Antibody variants against the head closure knob

The target was the head closure knob: MRYDKKICFVKKSSDPVYNEETGNYDEAEQHREWRSCLISDMGVEMMNFLFGTVESGAKTIALPGSVHIAYDYLEDEEGRRYKAELRQEARHDTIYQVKRLQ

The starting Fv, with heavy chain (HC) and light chain (LC) each numbered sequentially: VH: EVQLVQSGAEVKKPGESLKISCKGSGYTFTDKQIHWVRQAPGQRLEWMGSIDPEDGGTAYNQKFKDRFVFSLDTSVSTAYLQISSLKAEDTAVYYCARLENLALSYWGQGTTVTVSS VL: DIQMTQSPSSVSASVGDRVTITCSASQGIDDFLNWYQQKPGKAPKLLIYHASTLQSGVPSRFSGSGSGTDFTLTISSLQPEDFATYYCQYSDSTKRTFGGGTKLEIK

Backbone model:
């Protein structure tokens, strides 16, 4: 199994802060942590289990080892964001079953 | 073959508006984000922001949040950059490019915009 | 914000020479570094992503190395068509910062 992709664990550390100098909200600080992974389309049986239907853009993300990174969402190298619906520990991998965030 | 074809050169006066088009072909247009990059004469490349044809989501470099608007017409596989209230410093070549692997893998030919009185 | 500094700003070399261009980041950026080639009047062309991965269709005389803060682009045997300006770029999902460019002139 080749971990030929990267995935980012994004954790927001605060809410957006109003900046009186600019009159705009500054974006919240983020902790971003990239990991090598394998990304594949989620299987139909898993989609039915999690969503009761086929879910467009749902993915299975496998990372080597045991991964315990805090996050609010995941982001791929295409700039697409995902919410994890299930985290599974396999013998040699950590697996996230994810769907697109809008 | 993957191509991004942009609309032709524009000559404008300060205060006017313009809309640059970027038509993608040779791939499924909704699969890849479109990014906009500016290059003023003799200057470095400058990332402006992006739009995702899958859901219309945008991200802007803070510098370009005011007068620059990204949009789409996915029925014709086209992204647009609209610039309002043009200023002389907007004189530049504007590129669209396709994001892949956190890199801009394919680029449009560029649209030269000249703003002068 | 992360600043990208390229050196030299220009370099002259002969066909067949080995040419090395450097790019430094103001803080660690792991391998989130791309290289582009731009010829006068043309759009940039992606050469390398992930610091060292060659884009499809790019000649093998181009190579990239480095991680953290210091990166290099190497052309192992300069060809006439390699006359161009080369840009490095830091790119993660939220920030994309280009270097100032290195102009490669053929003697």
């Amino acid at each position: 199994m080749r971990y030929d992709k990267k995935i980012c664990f994004v954790k927001k550390s605060s809410d957006p802060v109003y900046n009186e100098e600019t009159g705009n909200y500054d974006e919240a600080e983020q902790h971003r942590e990239w990991r090598s992974c394998l990304i594949s389309d989620m299987g139909v049986e898993m989609m039915n289990f999690l969503f009761g239907t086929v879910e467009s853009g749902a993915k299975t993300i496998a990372l080597p080892g045991s991964v315990h990174i805090a996050y609010d969402y995941l982001e791929d190298e295409e700039g697409r964001r995902y919410k994890a619906e299930l985290r599974q520990e396999a013998r040699h991998d950590t697996i996230y079953q994810v769907k697109r965030l809008q | 073959e993957v191509q991004l074809v942009q609309s032709g050169a524009e000559v404008k006066k300060p205060g006017e508006s313009l809309k640059i088009s970027c038509k993608g072909s040779g791939y499924t247009f909704t699969d890849k984000q479109i990014h906009w990059v500016r290059q003023a004469p003799g200057q470095r490349l400058e990332w402006m922001g992006s739009i995702d044809p899958e859901d219309g989501g945008t991200a802007y470099n803070q510098k370009f949040k005011d007068r620059f608007v990204f949009s789409l017409d996915t029925s014709v596989s086209t992204a647009y950059l609209q610039i309002s209230s043009l200023k002389a410093e907007d004189t530049a070549v504007y590129y669209c490019a396709r994001l892949e692997n956190l890199a801009l893998s394919y680029w449009g030919q560029g649209t030269t915009v000249t703003v002068s009185s | 914000d992360i600043q990208m500094t390229q050196s030299p700003s220009s370099v002259s070399a002969s066909v067949g020479d080995r040419v090395t261009i450097t790019c430094s980041a103001s803080q660690g950026i792991d391998d989130f570094l791309n290289w582009y080639q731009q010829k006068p009047g043309k759009a940039p062309k992606l050469l390398i992503y992930h610091a060292s991965t060659l884009q499809s269709g790019v000649p093998s005389r181009f190579s990239g190395s480095g991680s953290g803060t210091d990166f290099t682009l190497t052309i192992s045997s300069l060809q006439p068509e390699d006359f161009a300006t080369y840009y490095c770029q830091y790119s993660d999902s939220t920030k994309r910062t280009f270097g100032g460019g290195t102009k490669l002139e053929i003697k």

All structures and binding effects described here came from computational prediction, not from laboratory tests.

1. HC p.Asp31Thr, p.Asp55Tyr and p.Leu102Val: a worse binder than the start, by prediction. HC Asp31, in CDR-H1, had hydrogen-bonded through its backbone to target Arg80, and HC Asp55, in CDR-H2, had formed a salt bridge with target Arg100. In CDR-H3, HC Leu102 had rested against target Trp34 and Glu77, sharing a backbone hydrogen bond with the latter. The variant could not be placed reliably, so lost charge and lost packing were both possible causes.

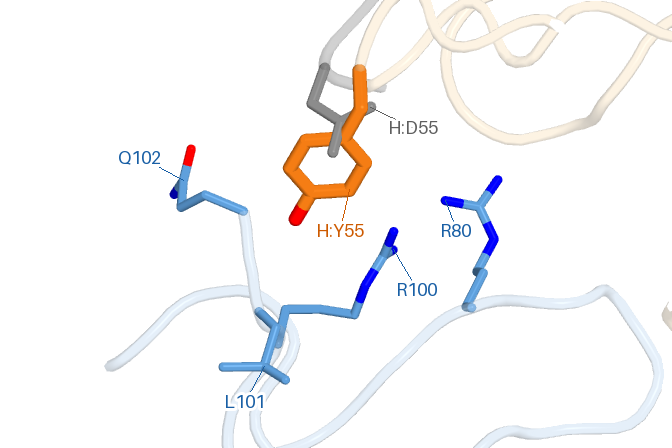
HC p.Asp55Tyr near target Arg80 and Arg100, with the old side chain gray, the new one orange and target residues blue. Each close-up shows one of several predicted models, with close polar atoms joined by dashes; a bond that most other predictions lack is treated as absent in the text.

2. The HC p.Leu102Ile and LC p.Ser93Thr substitutions were predicted to reduce affinity for the target. LC Ser93, in CDR-L3, had hydrogen-bonded to target Arg32 and Glu75. No dependable binding geometry emerged. Both mutations added a branch next to the backbone, which may have crowded either site.

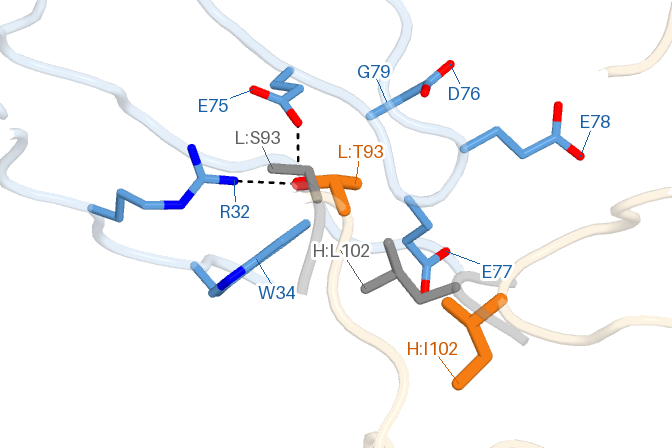
LC p.Ser93Thr and HC p.Leu102Ile with target Arg32, Trp34, Glu75 and Glu77.

3. HC p.Asp31Glu with p.Glu54His seemed, in the model, to help binding, and this variant became the incumbent. HC Glu31 kept the backbone bond to target Arg80. In CDR-H2, HC His54 lay against target Arg100, replacing the glutamate's salt bridges to both arginines. HC Thr30 and Asp52 also lost their bonds to Arg80, and HC Lys32 now sat near its like charge. A flat ring can stack on arginine, but the contacts did not readily explain the gain.

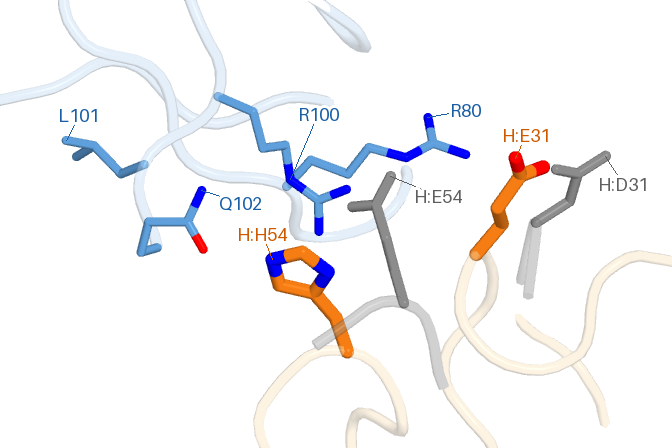
HC p.Glu54His and p.Asp31Glu with target Arg80 and Arg100.

4. According to the prediction, HC p.Asn101Arg with LC p.Phe32Leu and p.Ser93Ala made the binder better at holding the target. In CDR-H3, HC Asn101 had hydrogen-bonded to target Lys5. The arginine lay against Lys5 and Glu77, formed a salt bridge with Glu77 and reached the backbone of target Asp4, keeping the backbone bond to target Glu78. LC Leu32, in CDR-L1, still covered target Lys6 and Trp34. LC Ala93 gave up serine's hydrogen bond, while LC Asp92 gained a salt bridge with target Arg32. The new charge pairs plausibly helped, and all three mutations were carried forward.

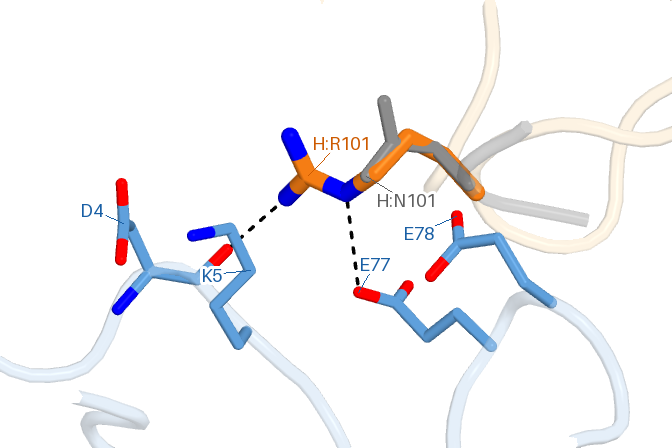
HC p.Asn101Arg with target Asp4, Lys5, Glu77 and Glu78.

5. For HC p.His54Lys with LC p.His50Thr, the computed effect on binding was strongly unfavorable. LC His50, in CDR-L2, had leaned on target Lys6 and hydrogen-bonded to target Glu77. The model settled on no convincing complex. Threonine was perhaps too short for that double role, and lysine may have repelled target Arg100.

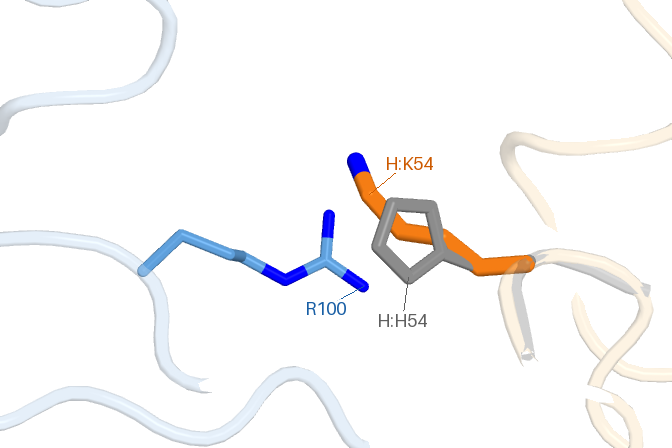
HC p.His54Lys, overlaid on the earlier design's pose, with target Arg100.

6. HC p.Asp52Trp and LC p.His50Tyr: a much worse predicted binder. HC Asp52, in CDR-H2, had only grazed target Arg100, whereas tryptophan pressed against target Glu78 and Arg80. LC Tyr50 reproduced histidine's contacts with target Lys6 and Glu77. The contacts left the loss unexplained, although burying charged groups under a large ring can be costly.

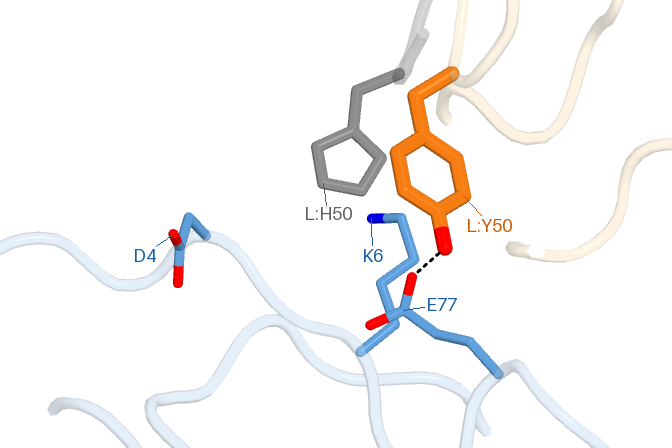
LC p.His50Tyr with target Asp4, Lys6 and Glu77.

7. The HC p.Leu102Val and LC p.Asp31Ser substitutions sharply reduced modelled affinity. LC Asp31, in CDR-L1, had formed a salt bridge with target Lys6, which neutral serine could not do. Valine also offered less reach toward target Trp34. With the variant's placement uncertain, either loss could have been responsible.

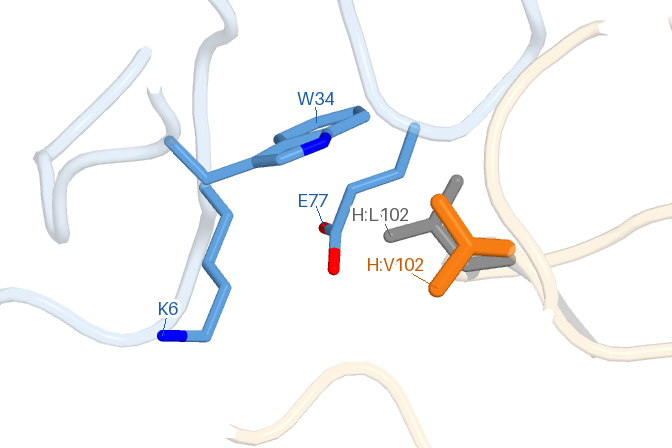
HC p.Leu102Val with target Lys6, Trp34 and Glu77.

8. LC p.Asp30Glu with p.Leu32Ile appeared to help predicted binding, giving a new incumbent. In CDR-L1, Asp30 had made no lasting contact, and the longer glutamate just brushed target Trp34 and Arg35. LC Ile32 stayed on Trp34 but left target Lys6, while LC Asp92 came near the like charge of target Glu75. A snugger fit around the tryptophan was conceivable, but these contacts gave no clear reason.

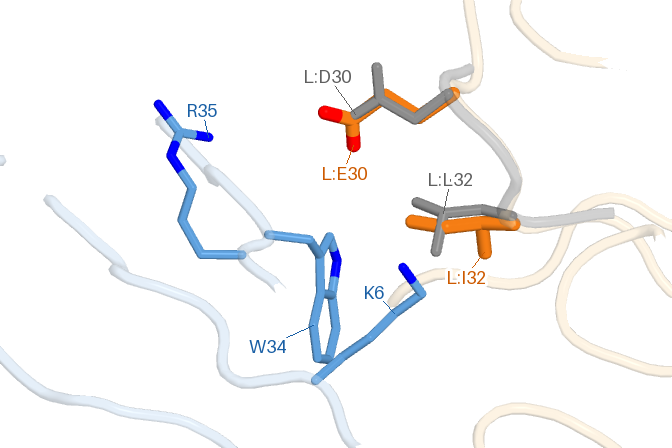
LC p.Leu32Ile and p.Asp30Glu with target Lys6, Trp34 and Arg35.

9. According to the prediction, HC p.His54Ile alone made the binder worse at holding the target. Histidine had lain against target Arg100, whereas isoleucine scarcely reached it. This suggested that a flat, polar ring suited the arginine better than a branched hydrocarbon did.

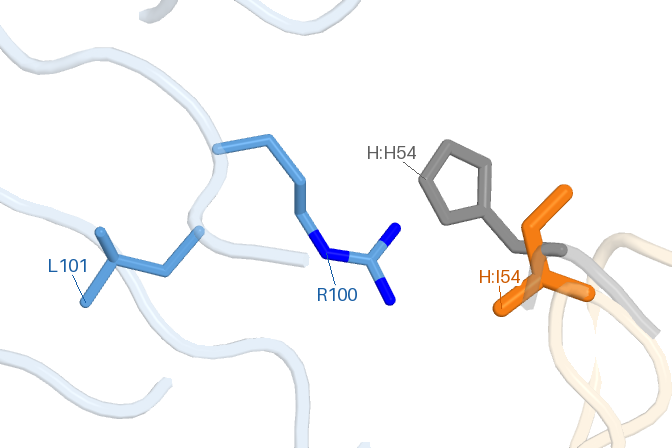
HC p.His54Ile with target Arg100 and Leu101.

10. For HC p.Leu99Ala and p.Leu102Ser with LC p.Asp31Leu, the predicted effect was highly unfavorable. HC Leu99, in CDR-H3, had rested on target Glu78. The variant shrank both leucines and removed the charge facing target Lys6. No trustworthy complex resulted, and the three losses could not be separated.

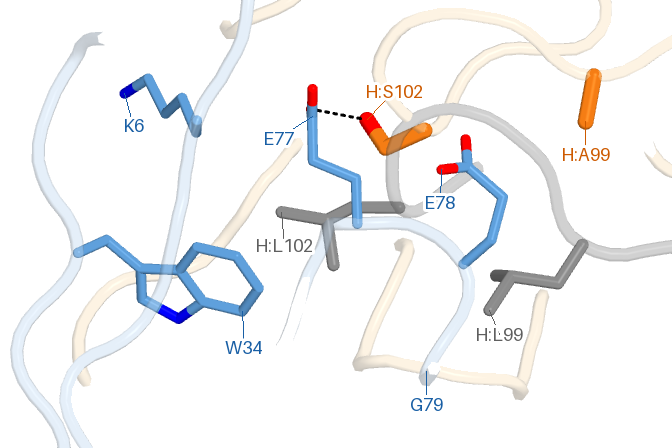
HC p.Leu102Ser and p.Leu99Ala with target Lys6, Trp34, Glu77 and Glu78.

11. HC p.Asp52Asn and LC p.Ala93Ser: a far worse binder in the model. HC Asn52 skimmed target Gly79 instead of Arg100. LC Ser93 traded alanine's packing on target Arg32 for hydrogen bonds to Arg32 and Glu75. Meanwhile LC Asp92 moved off both residues, and HC Glu31 lost its bond to target Arg80. The restored hydrogen bonds apparently did not make up for these shifts or the missing charge.

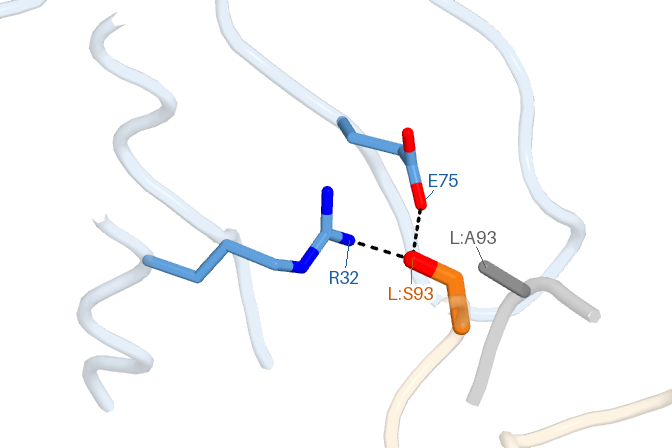
LC p.Ala93Ser with target Arg32 and Glu75.

12. The HC p.Glu100Ala and p.Arg101Asp substitutions were expected to reduce affinity greatly. At CDR-H3 position 100, both side chains met target Glu77 and Glu78 only marginally. HC Asp101 made backbone bonds to those glutamates, but put a negative charge beside them and lost arginine's salt bridge and bond to target Asp4. HC Glu31 also released target Arg80. Repulsion from the acidic loop was the likeliest explanation.

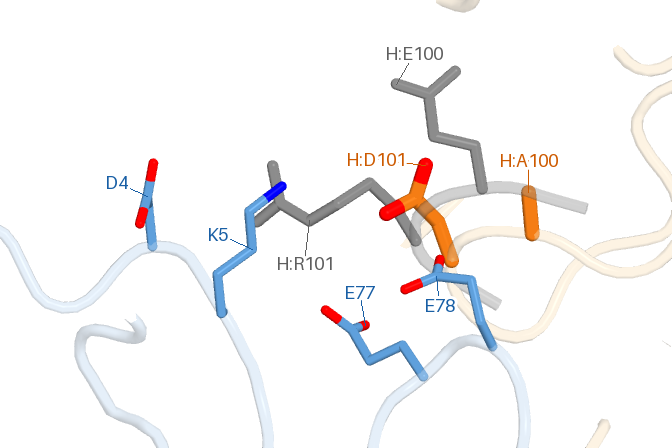
HC p.Arg101Asp and p.Glu100Ala with target Asp4, Lys5, Glu77 and Glu78.

13. HC p.Leu99Arg with LC p.Glu30Arg seemed to hurt modelled binding badly. The binder's position became uncertain. Despite its opposite charge, arginine may not have fitted where leucine had met target Glu78, and LC Arg30 may have been repelled by target Arg35.

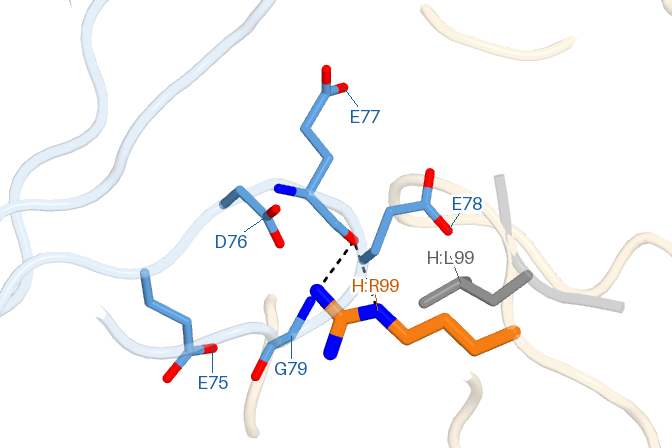
HC p.Leu99Arg with target Glu77, Glu78 and Gly79.

14. According to the prediction, HC p.Gln33Leu with p.Arg101Asn left the binder about as good at holding the target, and the incumbent stayed. In CDR-H1, Leu33 settled on target Gly79 and Arg80, where glutamine had only skirted Glu78 and Gly79. HC Asn101 lost arginine's bonds. Elsewhere, salt bridges returned between HC Lys32 and target Glu78 and between HC Asp52 and target Arg100, although HC Glu100 neared Glu78's like charge. Gains and losses may have cancelled, so the arginine did not look indispensable.

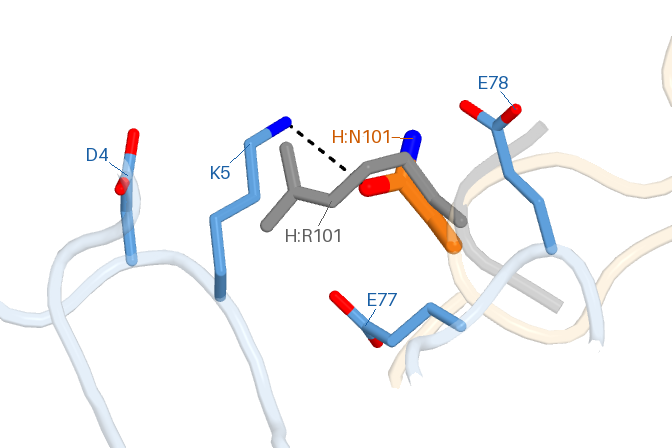
HC p.Arg101Asn with target Asp4, Lys5, Glu77 and Glu78.

15. For LC p.His50Asp alone, the computed effect was severely unfavorable. No reliable complex was found. Aspartate lacked the ring that had leaned on target Lys6, and would have faced target Glu77 with a like charge rather than a hydrogen-bond donor. Either could have undone the contact.

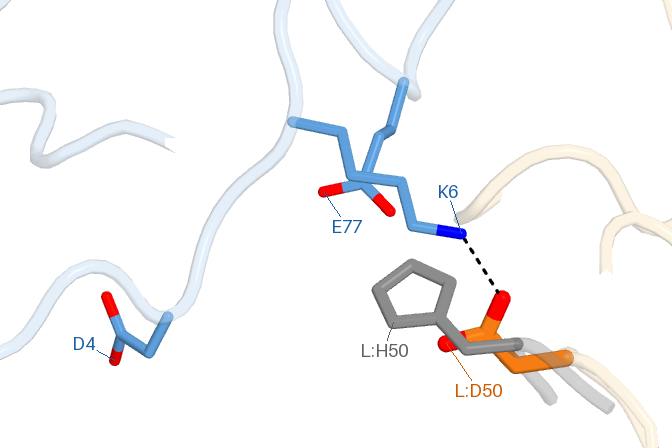
LC p.His50Asp with target Asp4, Lys6 and Glu77.

16. HC p.Glu100Gln and p.Leu102Val with LC p.Ile32Arg: a much poorer predicted binder. HC Glu100 had been peripheral, but the other two positions had both packed against target Trp34. The model could not place the variant with confidence. Disturbed packing on the tryptophan, or a new positive charge near target Lys6, may have contributed.

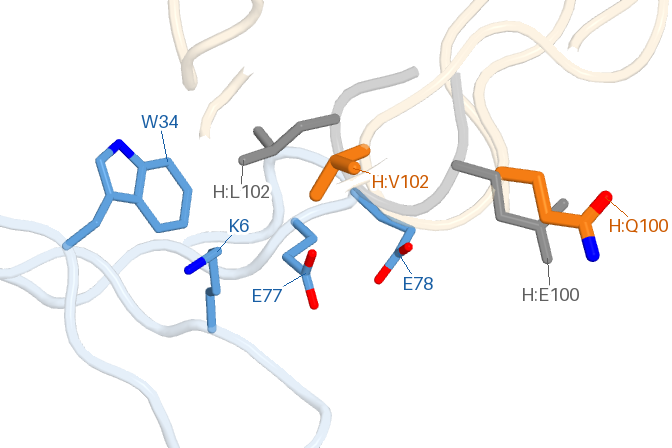
HC p.Leu102Val and p.Glu100Gln, overlaid on the earlier design's pose, with target Lys6, Trp34, Glu77 and Glu78.

17. The HC p.Leu102Tyr substitution, on its own, greatly reduced predicted affinity. Leucine's fit against target Trp34 and Glu77 gave way to an ill-defined complex. Together with the valine, isoleucine and serine variants, which had carried other mutations too, this suggested a site selective for leucine's size and shape.

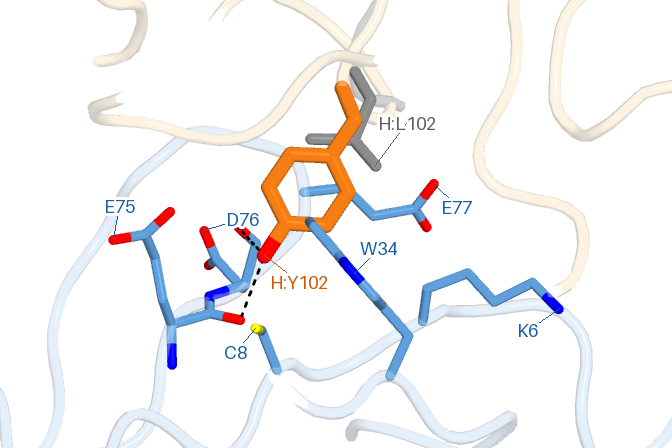
HC p.Leu102Tyr with target Lys6, Trp34 and Glu77.

18. HC p.Lys32Phe seemed to help binding in the prediction, and it was kept. In the incumbent, this CDR-H1 lysine had sat close to the positive charge of target Arg80. Phenylalanine removed that pairing and lay against target Glu78. Relief of repulsion and added packing probably both contributed.

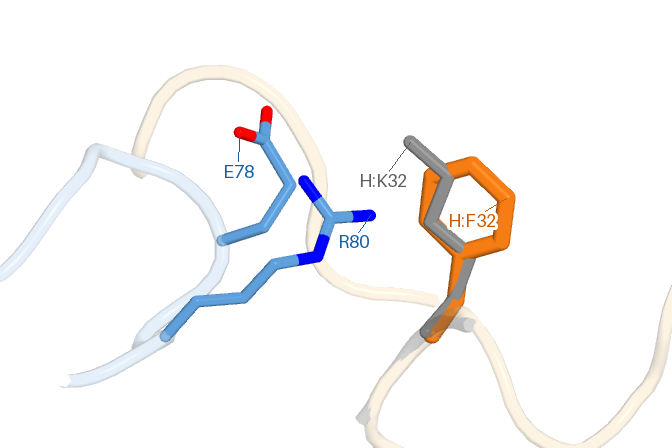
HC p.Lys32Phe with target Glu78 and Arg80.

That variant was the best overall, with a confidently modelled interface and far better predicted binding than the start. It carried HC p.Asp31Glu, p.Lys32Phe, p.Glu54His and p.Asn101Arg, and LC p.Asp30Glu, p.Phe32Ile and p.Ser93Ala.

Its sequences were: VH: EVQLVQSGAEVKKPGESLKISCKGSGYTFTEFQIHWVRQAPGQRLEWMGSIDPHDGGTAYNQKFKDRFVFSLDTSVSTAYLQISSLKAEDTAVYYCARLERLALSYWGQGTTVTVSS VL: DIQMTQSPSSVSASVGDRVTITCSASQGIEDILNWYQQKPGKAPKLLIYHASTLQSGVPSRFSGSGSGTDFTLTISSLQPEDFATYYCQYSDATKRTFGGGTKLEIK

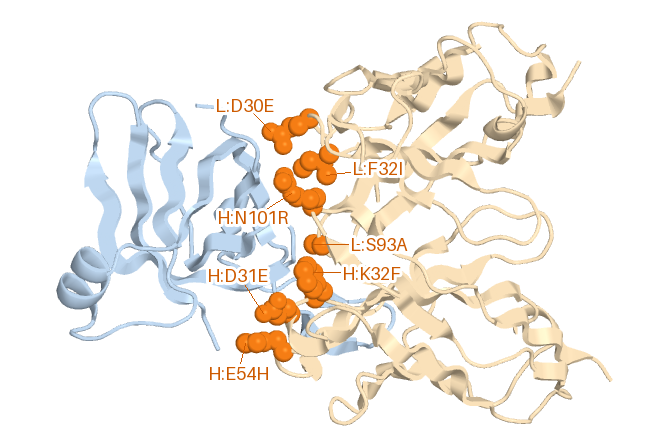
The final complex, with the target pale blue, the binder pale orange and side chains that differ from the start as orange spheres.

The predictions favored a binder that covered the target's Trp34 and gripped its acidic Glu77–Glu78 loop. Single mutations gave the firmest evidence: leucine at HC 102 against Trp34 and Glu77, histidine at LC 50 between Lys6 and Glu77, phenylalanine at HC 32 against Glu78, and histidine at HC 54 against Arg100.

Support was less direct for hydrophobic side chains at HC 99 and LC 32, alanine at LC 93, and arginine at HC 101 facing target Glu77. The same held for the aspartates at LC 31 and LC 92, paired with target Lys6 and Arg32, and for the backbone bond from HC 31 to target Arg80.

The predictions argued against reshaping HC Leu102, placing acids beside the target's acidic loop, or leaving a positive charge close to target Arg80. Variants that replaced HC Asp52 also fared poorly, though always alongside another mutation.